# Fitting an antibody Fv to a bacterial Hsp90 activator homolog

This site posed a problem of mixed chemistry. Acidic loops lay beside helices bearing both charges, with tryptophans and other greasy side chains among them. A binder had to cover the nonpolar surface while offering partners to polar groups that would lose their water. The target was a bacterial Activator of Hsp90 ATPase homolog 1-like protein.

Target sequence: MTPTGLTQDAGWEMGVRKTVPAPLPQVWDFLIGEGLPLWLGETALGTRRRDQYETADGTRGEIRSFHPHERIRLTWEPQDWDHDSILQITLMQVQAGTTIGFHQEHLASAAEREKMLDHWHDVADRIAAALGKRRTR

Starting Fv: VH: EVQLVESGGGLVQPGGSLRLSCAASGFTISDYAMHWVRQAPGKGLEWVAKIRSGKSNTYYADSVKGRFTISADTSKNTAYLQMNSLRAEDTAVYYCSRSRGFSGDYRLDYWGQGTLVTVSS VL: DIQMTQSPSSLSASVGDRVTITCRASQDISYNVAWYQQKPGKAPKLLIYSAFVLKSGVPSRFSGSRSGTDFTLTISSLQPEDFATYYCQQSRGNKSFTFGQGTKVEIK

In silico complex, binder last:
């Protein structure tokens, strides 16, 4: 058996899930709009395969797939890394609201996986907090 | 468990130099961005410099650009601020802090106690 | 650079009062705002980040909100330990970080 988080085909990988008490369309619109800086960074994110992005803090990548209200898959390379990874965001409607999944593949080591687990847990918590607040226009 | 300890402050004449150190424990500095923030006596907080982990990416406030250099030694888990061409207005308590090194919120979640730099004739 | 205009510069309040402190960003900074508390002779402490999120261990009487480029720290019922100076901070894109001027909360 391979160690937890290591696969034969994808290298080191991790998953984080968070359920938020908000309807799926609202969560999706948040993630691709106002909430984009919380999980990806400040950028204009395209929606077509191979559309490239770079965030204000220097994270780079390209879109691999983009399915509204369902899933975004993109490459993800922070400025200080020497390799890219694959990040996938998924939404699933559940009774309590919407479950947001963060899944990341092609991590370089168990140590990098631990850092990414901490990172995506923090991101998920920040998204949940933002969506839990009453918004004023 | 997370601790940041600044050192190297003191009295220096205008035009002089000082090197501040920030020894970190309870975390690995290469996983974070390290910051210096200063506070002149009786005044507010002013961000000074940041070094992003991994590739030694640095950023500076305009007030110190060209005079100050932030650096890090990951083998010693220590960040540094080299301050050259010091001016009276650089007189302040200098705090070391950290933020996450990835995209998203760059909050300063832990701070050191600070080290006083006095620039006076 | 992005300016953070914090108001008021000081206020006097009694224990139990609701206190509101505001910061206005000079341009859109999304959710990139943190709030800090500083007592005399001490380092600042993080209270709130991403405009809304309480740091672990911060009492629930503290809250943050956002309306466009206006950000607010609220203390719902002021306690004796809350007399301090409060700062907002922006960190758009991790290249520039600016603090508000600070708000000193004093006992009335």
């Amino acid at each position: 058996m391979t160690p937890t988080g290591l696969t034969q085909d994808a290298g080191w990988e991790m998953g984080v899930r968070k359920t938020v008490p908000a309807p799926l369309p609202q969560v999706w619109d948040f993630l691709i709009g106002e909430g984009l800086p919380l999980w990806l960074g400040e950028t204009a994110l395209g929606t077509r395969r191979r559309d490239q992005y770079e965030t204000a803090d220097g994270t780079r990548g390209e879109i691999r797939s983009f399915h509204p209200h369902e899933r975004i898959r993109l490459t993800w390379e922070p400025q200080d890394w020497d390799h890219d990874s694959i990040l996938q965001i998924t939404l699933m409607q559940v009774q309590a609201g919407t479950t947001i999944g963060f899944h990341q593949e092609h991590l370089a080591s168990a140590a990098e996986r631990e850092k990414m687990l901490d990172h995506w847990h923090d991101v998920a918590d920040r998204i949940a907090a933002a969506l839990g607040k009453r918004r004023t226009r | 468990e997370v601790q940041l300890v600044e050192s190297g402050g003191g009295l220096v004449q205008p035009g002089g130099s000082l090197r501040l150190s920030c020894a970190a424990s309870g975390f690995t500095i290469s996983d974070y961005a390290m910051h210096w923030v200063r506070q002149a006596p009786g005044k507010g907080l002013e961000w000074v410099a940041k070094i992003r982990s991994g590739k030694s990416n640095t950023y500076y406030a305009d007030s110190v650009k060209g005079r100050f250099t932030i650096s890090a030694d990951t083998s010693k888990n220590t960040a540094y601020l080299q301050m050259n061409s010091l001016r009276a207005e650089d007189t302040a308590v200098y705090y070391c802090s950290r933020s996450r090194g990835f995209s998203g919120d760059y909050r300063l979640d832990y701070w050191g106690q600070g080290t006083l730099v006095t620039v006076s004739s | 650079d992005i300016q953070m205009t914090q108001s008021p510069s000081s206020l006097s309040a009694s224990v139990g009062d609701r206190v509101t402190i505001t910061c206005r960003a000079s341009q859109d900074i999304s959710y990139n705002v943190a709030w800090y508390q500083q007592k005399p002779g001490k380092a600042p402490k993080l209270l709130i980040y991403s405009a809304f999120v309480l740091k672990s261990g911060v009492p629930s009487r503290f809250s943050g909100s956002r309306s466009g480029t206006d950000f607010t720290l609220t203390i719902s019922s002021l306690q004796p330990e809350d007399f301090a100076t409060y700062y907002c901070q922006q960190s758009r894109g991790n290249k520039s970080f600016t603090f508000g001027q600070g708000t000193k909360v004093e006992i009335k």

All structures and outcomes here were computed, and none was confirmed by experiment. H: and L: mark the binder's heavy and light chains, and unprefixed residues belong to the target. Numbering is sequential along each chain. Each step was compared with the working design, the best up to that point.

## Step 1: L:serine 30 to threonine

Changing L:serine 30 to threonine was likely an improvement, and it was kept. In CDR-L1, serine had touched Pro37 and hydrogen-bonded to the Glu34 backbone. Threonine retained only the Pro37 contact, while H:Arg52 gained a salt bridge with Asp80. The extra methyl may have suited the proline ring, though the local contacts did not explain the gain.

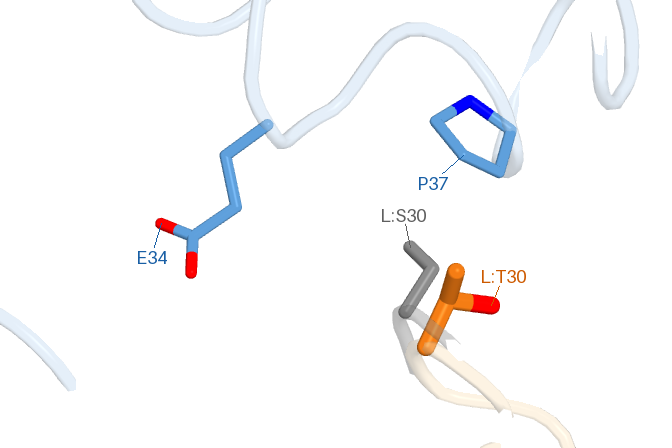
L:serine 30 to threonine near Glu34 and Pro37, with the old side chain gray, the new one orange and target residues blue. These views use one predicted model apiece and draw its polar contacts as dashes; some don't hold up in repeat predictions, and the text doesn't count them.

## Step 2: H:aspartate 105 to lysine

For H:aspartate 105 to lysine, the predicted call was much weaker binding. This CDR-H3 aspartate had formed a salt bridge with Arg126, despite sitting close to the like-charged Asp122. With lysine, no reliable complex emerged. Facing Arg126 with a positive charge probably cost more than any relief near Asp122 repaid.

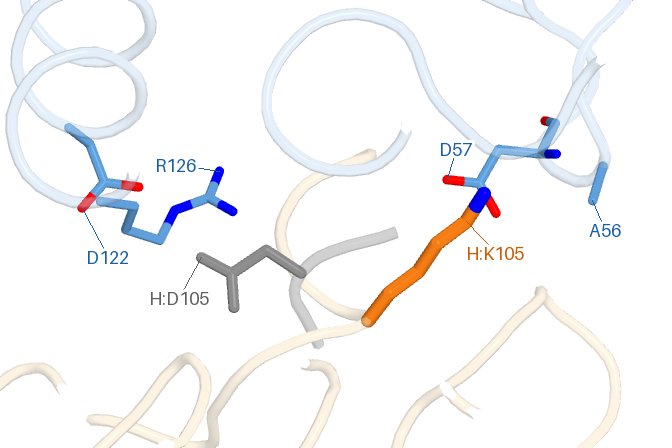
H:aspartate 105 to lysine, overlaid on the earlier pose with Ala56, Asp57, Asp122 and Arg126.

## Step 3: H:aspartate 31 to asparagine

The binder was altered by changing H:aspartate 31 to asparagine, and its modelled grip loosened sharply. The CDR-H1 aspartate had rested against Lys115 in a salt bridge. The variant could not be placed with confidence. Asparagine has nearly the same shape, so the missing charge was the likely cause.

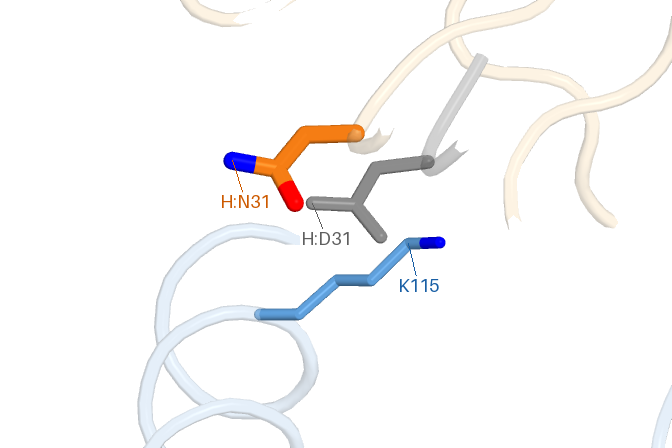
H:aspartate 31 to asparagine beside Lys115.

## Step 4: L:tyrosine 49 to asparagine

Changing L:tyrosine 49 to asparagine in the working design shifted predicted binding very unfavorably. This framework tyrosine had lain against Arg126 and hydrogen-bonded to Asp122. Asparagine left the binding mode uncertain, presumably because it lacked both the ring and the reach.

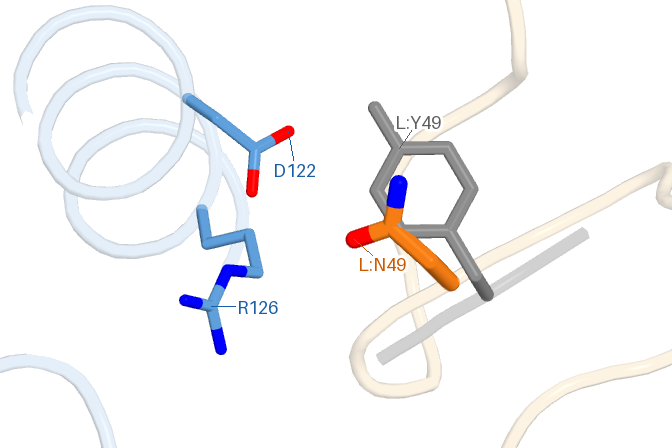
L:tyrosine 49 to asparagine near Asp122 and Arg126.

## Step 5: L:arginine 92 to valine

With L:arginine 92 changed to valine, computed affinity was roughly maintained. The salt bridge from CDR-L3 to Glu42 gave way to a glancing contact, while the H:Ser103 backbone gained a hydrogen bond to Asp57. Either the bridge was worth little or the new bond offset it. Arginine stayed.

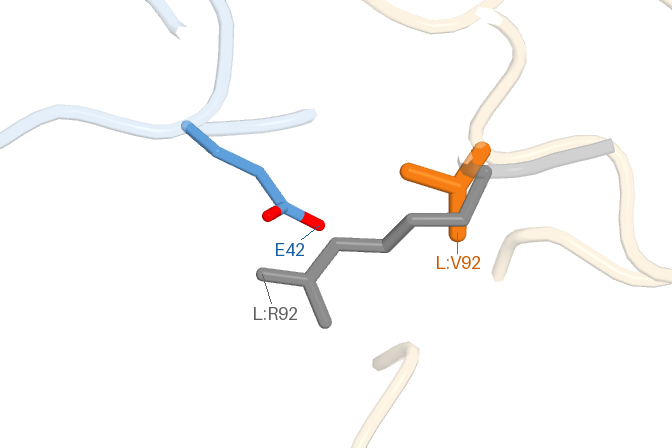
L:arginine 92 to valine beside Glu42.

## Step 6: H:arginine 100 to asparagine

Changing H:arginine 100 to asparagine was likely a wash. From CDR-H3, arginine had formed salt bridges with Asp118 and Asp122, whereas asparagine only brushed His119. Those pairings apparently contributed little, perhaps because water competed for them. The change was not adopted.

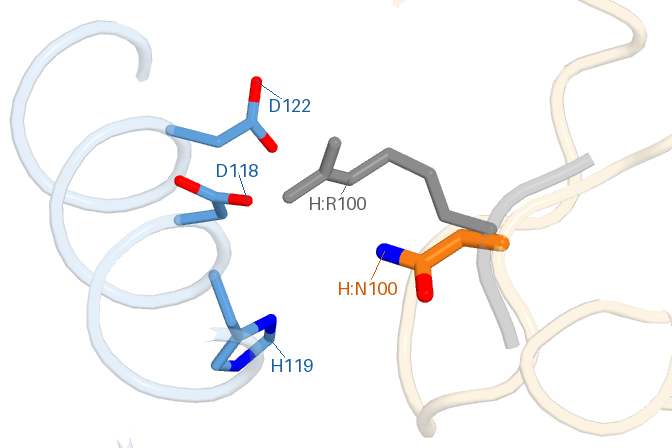
H:arginine 100 to asparagine near Asp118, His119 and Asp122.

## Step 7: H:phenylalanine 102 to tyrosine

For H:phenylalanine 102 to tyrosine, the predicted call was enhanced binding. The CDR-H3 phenylalanine had nestled among Trp76, Pro78, Trp81, Met116 and His119. Tyrosine turned the Trp81 contact into a hydrogen bond and kept the others. Next door, H:Ser103 gained packing against Trp39 and a hydrogen bond to its backbone. The pocket seemed to welcome a ring with a polar tip, and tyrosine joined the working design.

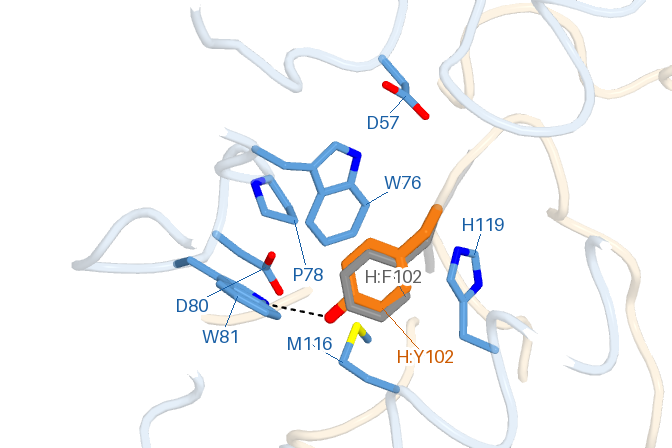
H:phenylalanine 102 to tyrosine among Trp76, Pro78, Trp81, Met116 and His119.

## Step 8: H:serine 103 to asparagine

Changing H:serine 103 to asparagine loosened the modelled grip. Asparagine kept serine's contacts with Trp39 and Asp57 and reached Leu40, while L:Asn94 gained a hydrogen bond to the Asp57 backbone. However, the hydrogen bond to His119 and the one from the loop's backbone to Arg126 disappeared. The smaller serine probably fitted that network better, and it stayed.

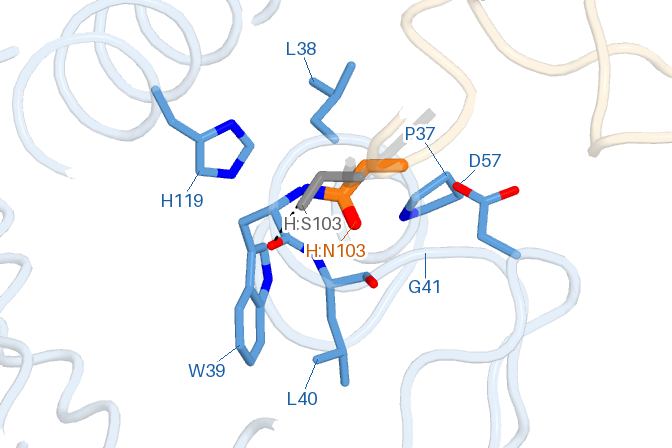
H:serine 103 to asparagine near Trp39, Leu40, Asp57 and His119.

## Step 9: H:tyrosine 102 to aspartate, L:glycine 93 to tyrosine, L:asparagine 94 to proline

Changing H:tyrosine 102 to aspartate, L:glycine 93 to tyrosine and L:asparagine 94 to proline moved predicted binding strongly in the wrong direction. No dependable arrangement was found. The CDR-L3 residues had only skimmed the Ala56–Asp57 loop, whereas H:Tyr102 had filled the pocket. A charge replacing that ring was a plausible culprit, but the light-chain changes could also have distorted their loop.

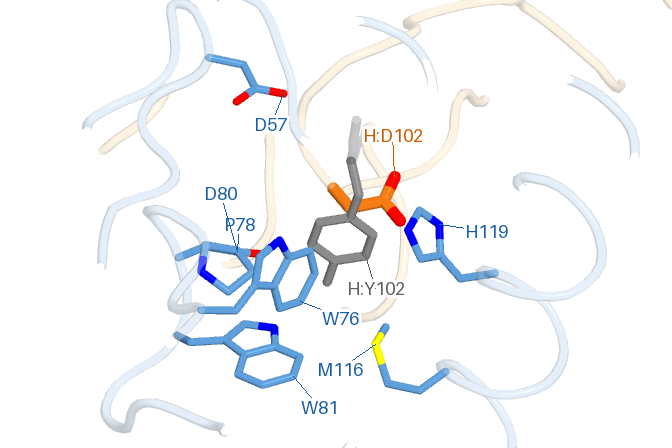
H:tyrosine 102 to aspartate, overlaid on the earlier pose with Trp76, Pro78, Trp81, Met116 and His119.

## Step 10: H:aspartate 31 to glutamate

With H:aspartate 31 changed to glutamate, computed affinity held about level. Glutamate preserved the packing and salt bridge with Lys115 and added a hydrogen bond through its backbone. Set beside the asparagine result, this suggested that charge mattered here more than length. Aspartate was retained.

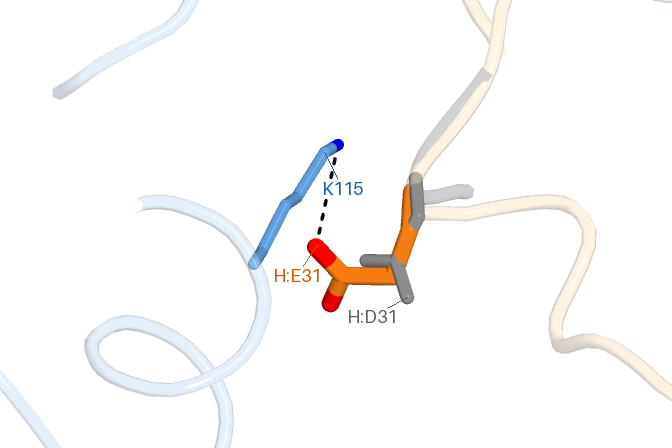
H:aspartate 31 to glutamate beside Lys115.

## Step 11: H:aspartate 31 to proline, L:phenylalanine 52 to asparagine, L:arginine 92 to glutamine

Changing H:aspartate 31 to proline, L:phenylalanine 52 to asparagine and L:arginine 92 to glutamine was likely a major setback. The complex became too uncertain to read. The changes removed the charges facing Lys115 and Glu42, along with a CDR-L2 ring covering Ala129, Ala130 and Lys133. Earlier steps made the lost aspartate a stronger suspect than the lost arginine, but the ring's share remained unknown.

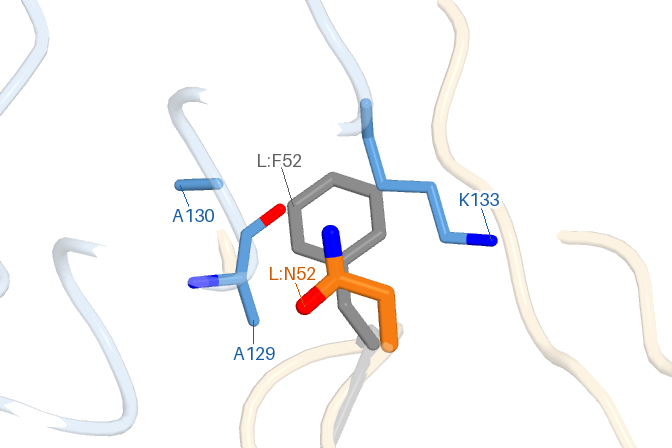
L:phenylalanine 52 to asparagine, overlaid on the earlier pose with Ala129, Ala130 and Lys133.

## Step 12: L:tyrosine 31 to asparagine

For L:tyrosine 31 to asparagine, the predicted call was greatly reduced binding. The CDR-L1 tyrosine had leaned on Glu34 and Leu38 and hydrogen-bonded to the Glu34 backbone. No convincing fit survived. A short amide probably could not cover the leucine and reach that backbone too.

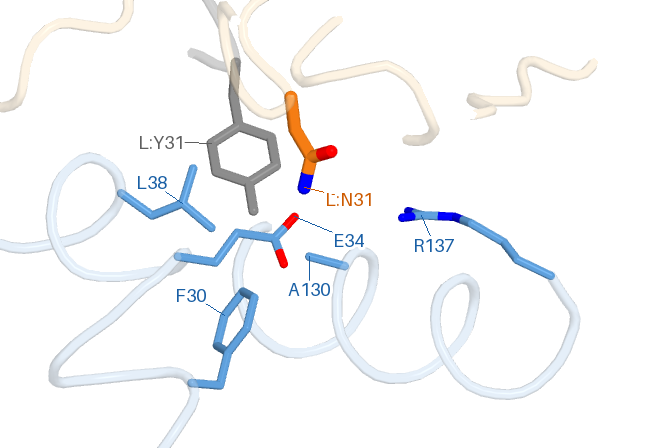
L:tyrosine 31 to asparagine near Phe30, Glu34 and Leu38.

## Step 13: H:serine 53 to proline, H:arginine 100 to asparagine, L:threonine 30 to serine

The binder was altered by changing H:serine 53 to proline, H:arginine 100 to asparagine and L:threonine 30 to serine, and its modelled grip loosened greatly. The heavy-chain positions lost their faint contacts with Asp80 and Asp118, respectively, while L:Ser30 still touched Pro37. Such small losses did not explain the drop. Proline may have strained CDR-H2, and the first step's gain had also been reversed.

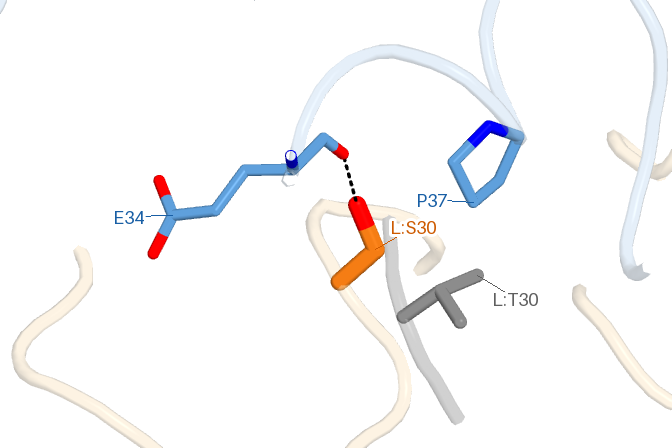
L:threonine 30 to serine near Glu34 and Pro37.

## Step 14: L:valine 53 to threonine

Changing L:valine 53 to threonine in the working design shifted predicted binding favorably, and it was carried forward. Both side chains sat against Arg126 from CDR-L2, but the framework's L:Gly64 now made a backbone hydrogen bond to Lys133. Threonine's similar shape and added hydroxyl may have suited this charged helix face better.

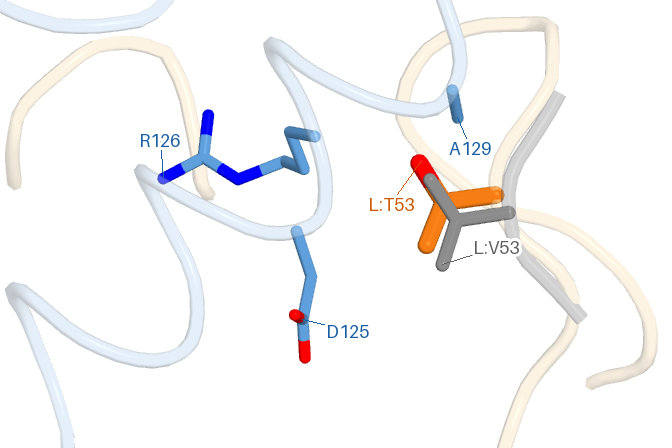
L:valine 53 to threonine near Asp125, Arg126 and Ala129.

## Step 15: H:glycine 54 to lysine, H:asparagine 57 to isoleucine, L:arginine 92 to lysine

With H:glycine 54 changed to lysine, H:asparagine 57 to isoleucine and L:arginine 92 to lysine, computed affinity improved. In CDR-H2, H:Lys54 met Asp80 where glycine had made no lasting contact, and H:Ile57 settled against Gln79 and Asp80, which asparagine had only grazed. L:Lys92 preserved the Glu42 salt bridge. New hydrogen bonds linked H:Lys55 to the Trp81 backbone and H:Tyr102 to Asp80. Fuller coverage of this acidic loop plausibly helped, although no single change could be credited. All three were kept.

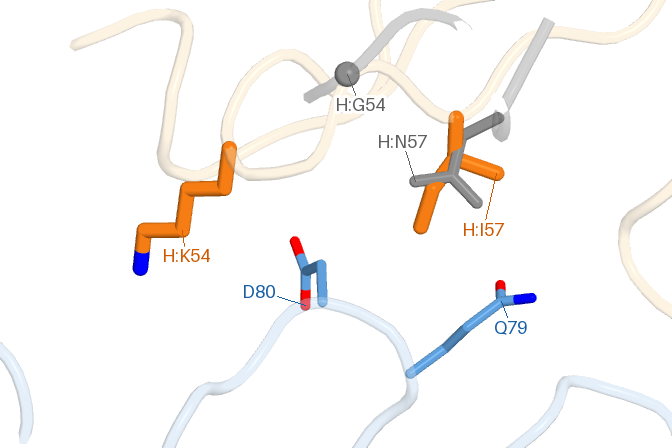
H:asparagine 57 to isoleucine and H:glycine 54 to lysine beside Gln79 and Asp80.

## Step 16: H:arginine 52 to threonine, H:arginine 100 to methionine, L:glycine 93 to proline

Changing H:arginine 52 to threonine, H:arginine 100 to methionine and L:glycine 93 to proline was likely a setback. H:Thr52 replaced the Asp80 salt bridge with a hydrogen bond. H:Met100 reached Lys115 and L:Pro93 reached Asp57, where their predecessors had hardly touched the target. H:Lys54 and H:Lys55 gained backbone-mediated hydrogen bonds, but H:Ile57 and H:Tyr102 lost contact with Asp80. Disturbed pairing around Asp80 may have outweighed the gains, and the set was dropped.

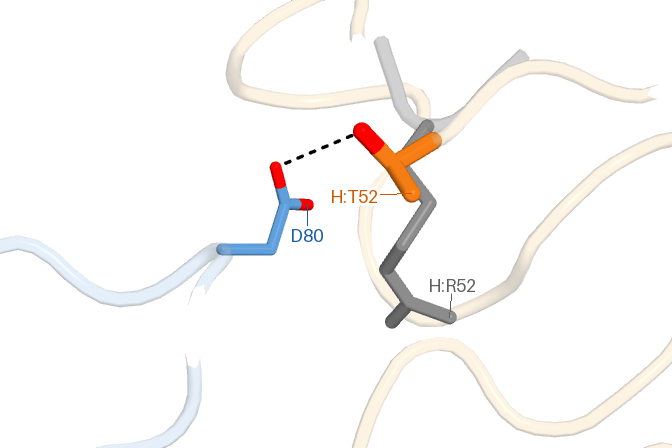
H:arginine 52 to threonine beside Asp80.

## What the target wanted

The best design came from step 15, and its predicted binding was far better than the starting Fv's. It carried H:Lys54, H:Ile57, H:Tyr102, L:Thr30, L:Thr53 and L:Lys92 in a confidently modelled interface.

Final Fv: VH: EVQLVESGGGLVQPGGSLRLSCAASGFTISDYAMHWVRQAPGKGLEWVAKIRSKKSITYYADSVKGRFTISADTSKNTAYLQMNSLRAEDTAVYYCSRSRGYSGDYRLDYWGQGTLVTVSS VL: DIQMTQSPSSLSASVGDRVTITCRASQDITYNVAWYQQKPGKAPKLLIYSAFTLKSGVPSRFSGSRSGTDFTLTISSLQPEDFATYYCQQSKGNKSFTFGQGTKVEIK

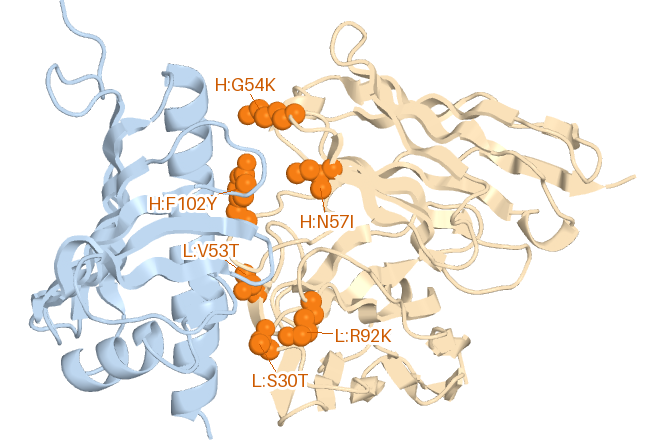
The whole final complex, with the target pale blue, the binder pale orange and changed side chains as orange spheres.

The predictions favored tyrosines that combined packing with hydrogen bonding: H:Tyr102 in the Trp76 pocket, L:Tyr31 over Glu34 and Leu38, and L:Tyr49 at Asp122 and Arg126. They also favored an acid at H:31 facing Lys115, H:Asp105 near Arg126, a small serine at H:103, and threonines at L:30 and L:53. Basic and nonpolar CDR-H2 side chains around Gln79 and Asp80 were supported only as a group. The salt bridges from H:100 and L:92 looked dispensable when removed singly.

The predictions argued against neutralizing H:31, reversing the charge at H:105, enlarging H:103 to asparagine, or trading either light-chain tyrosine for a short amide. Every variant that introduced a proline also fared worse, though always alongside other changes.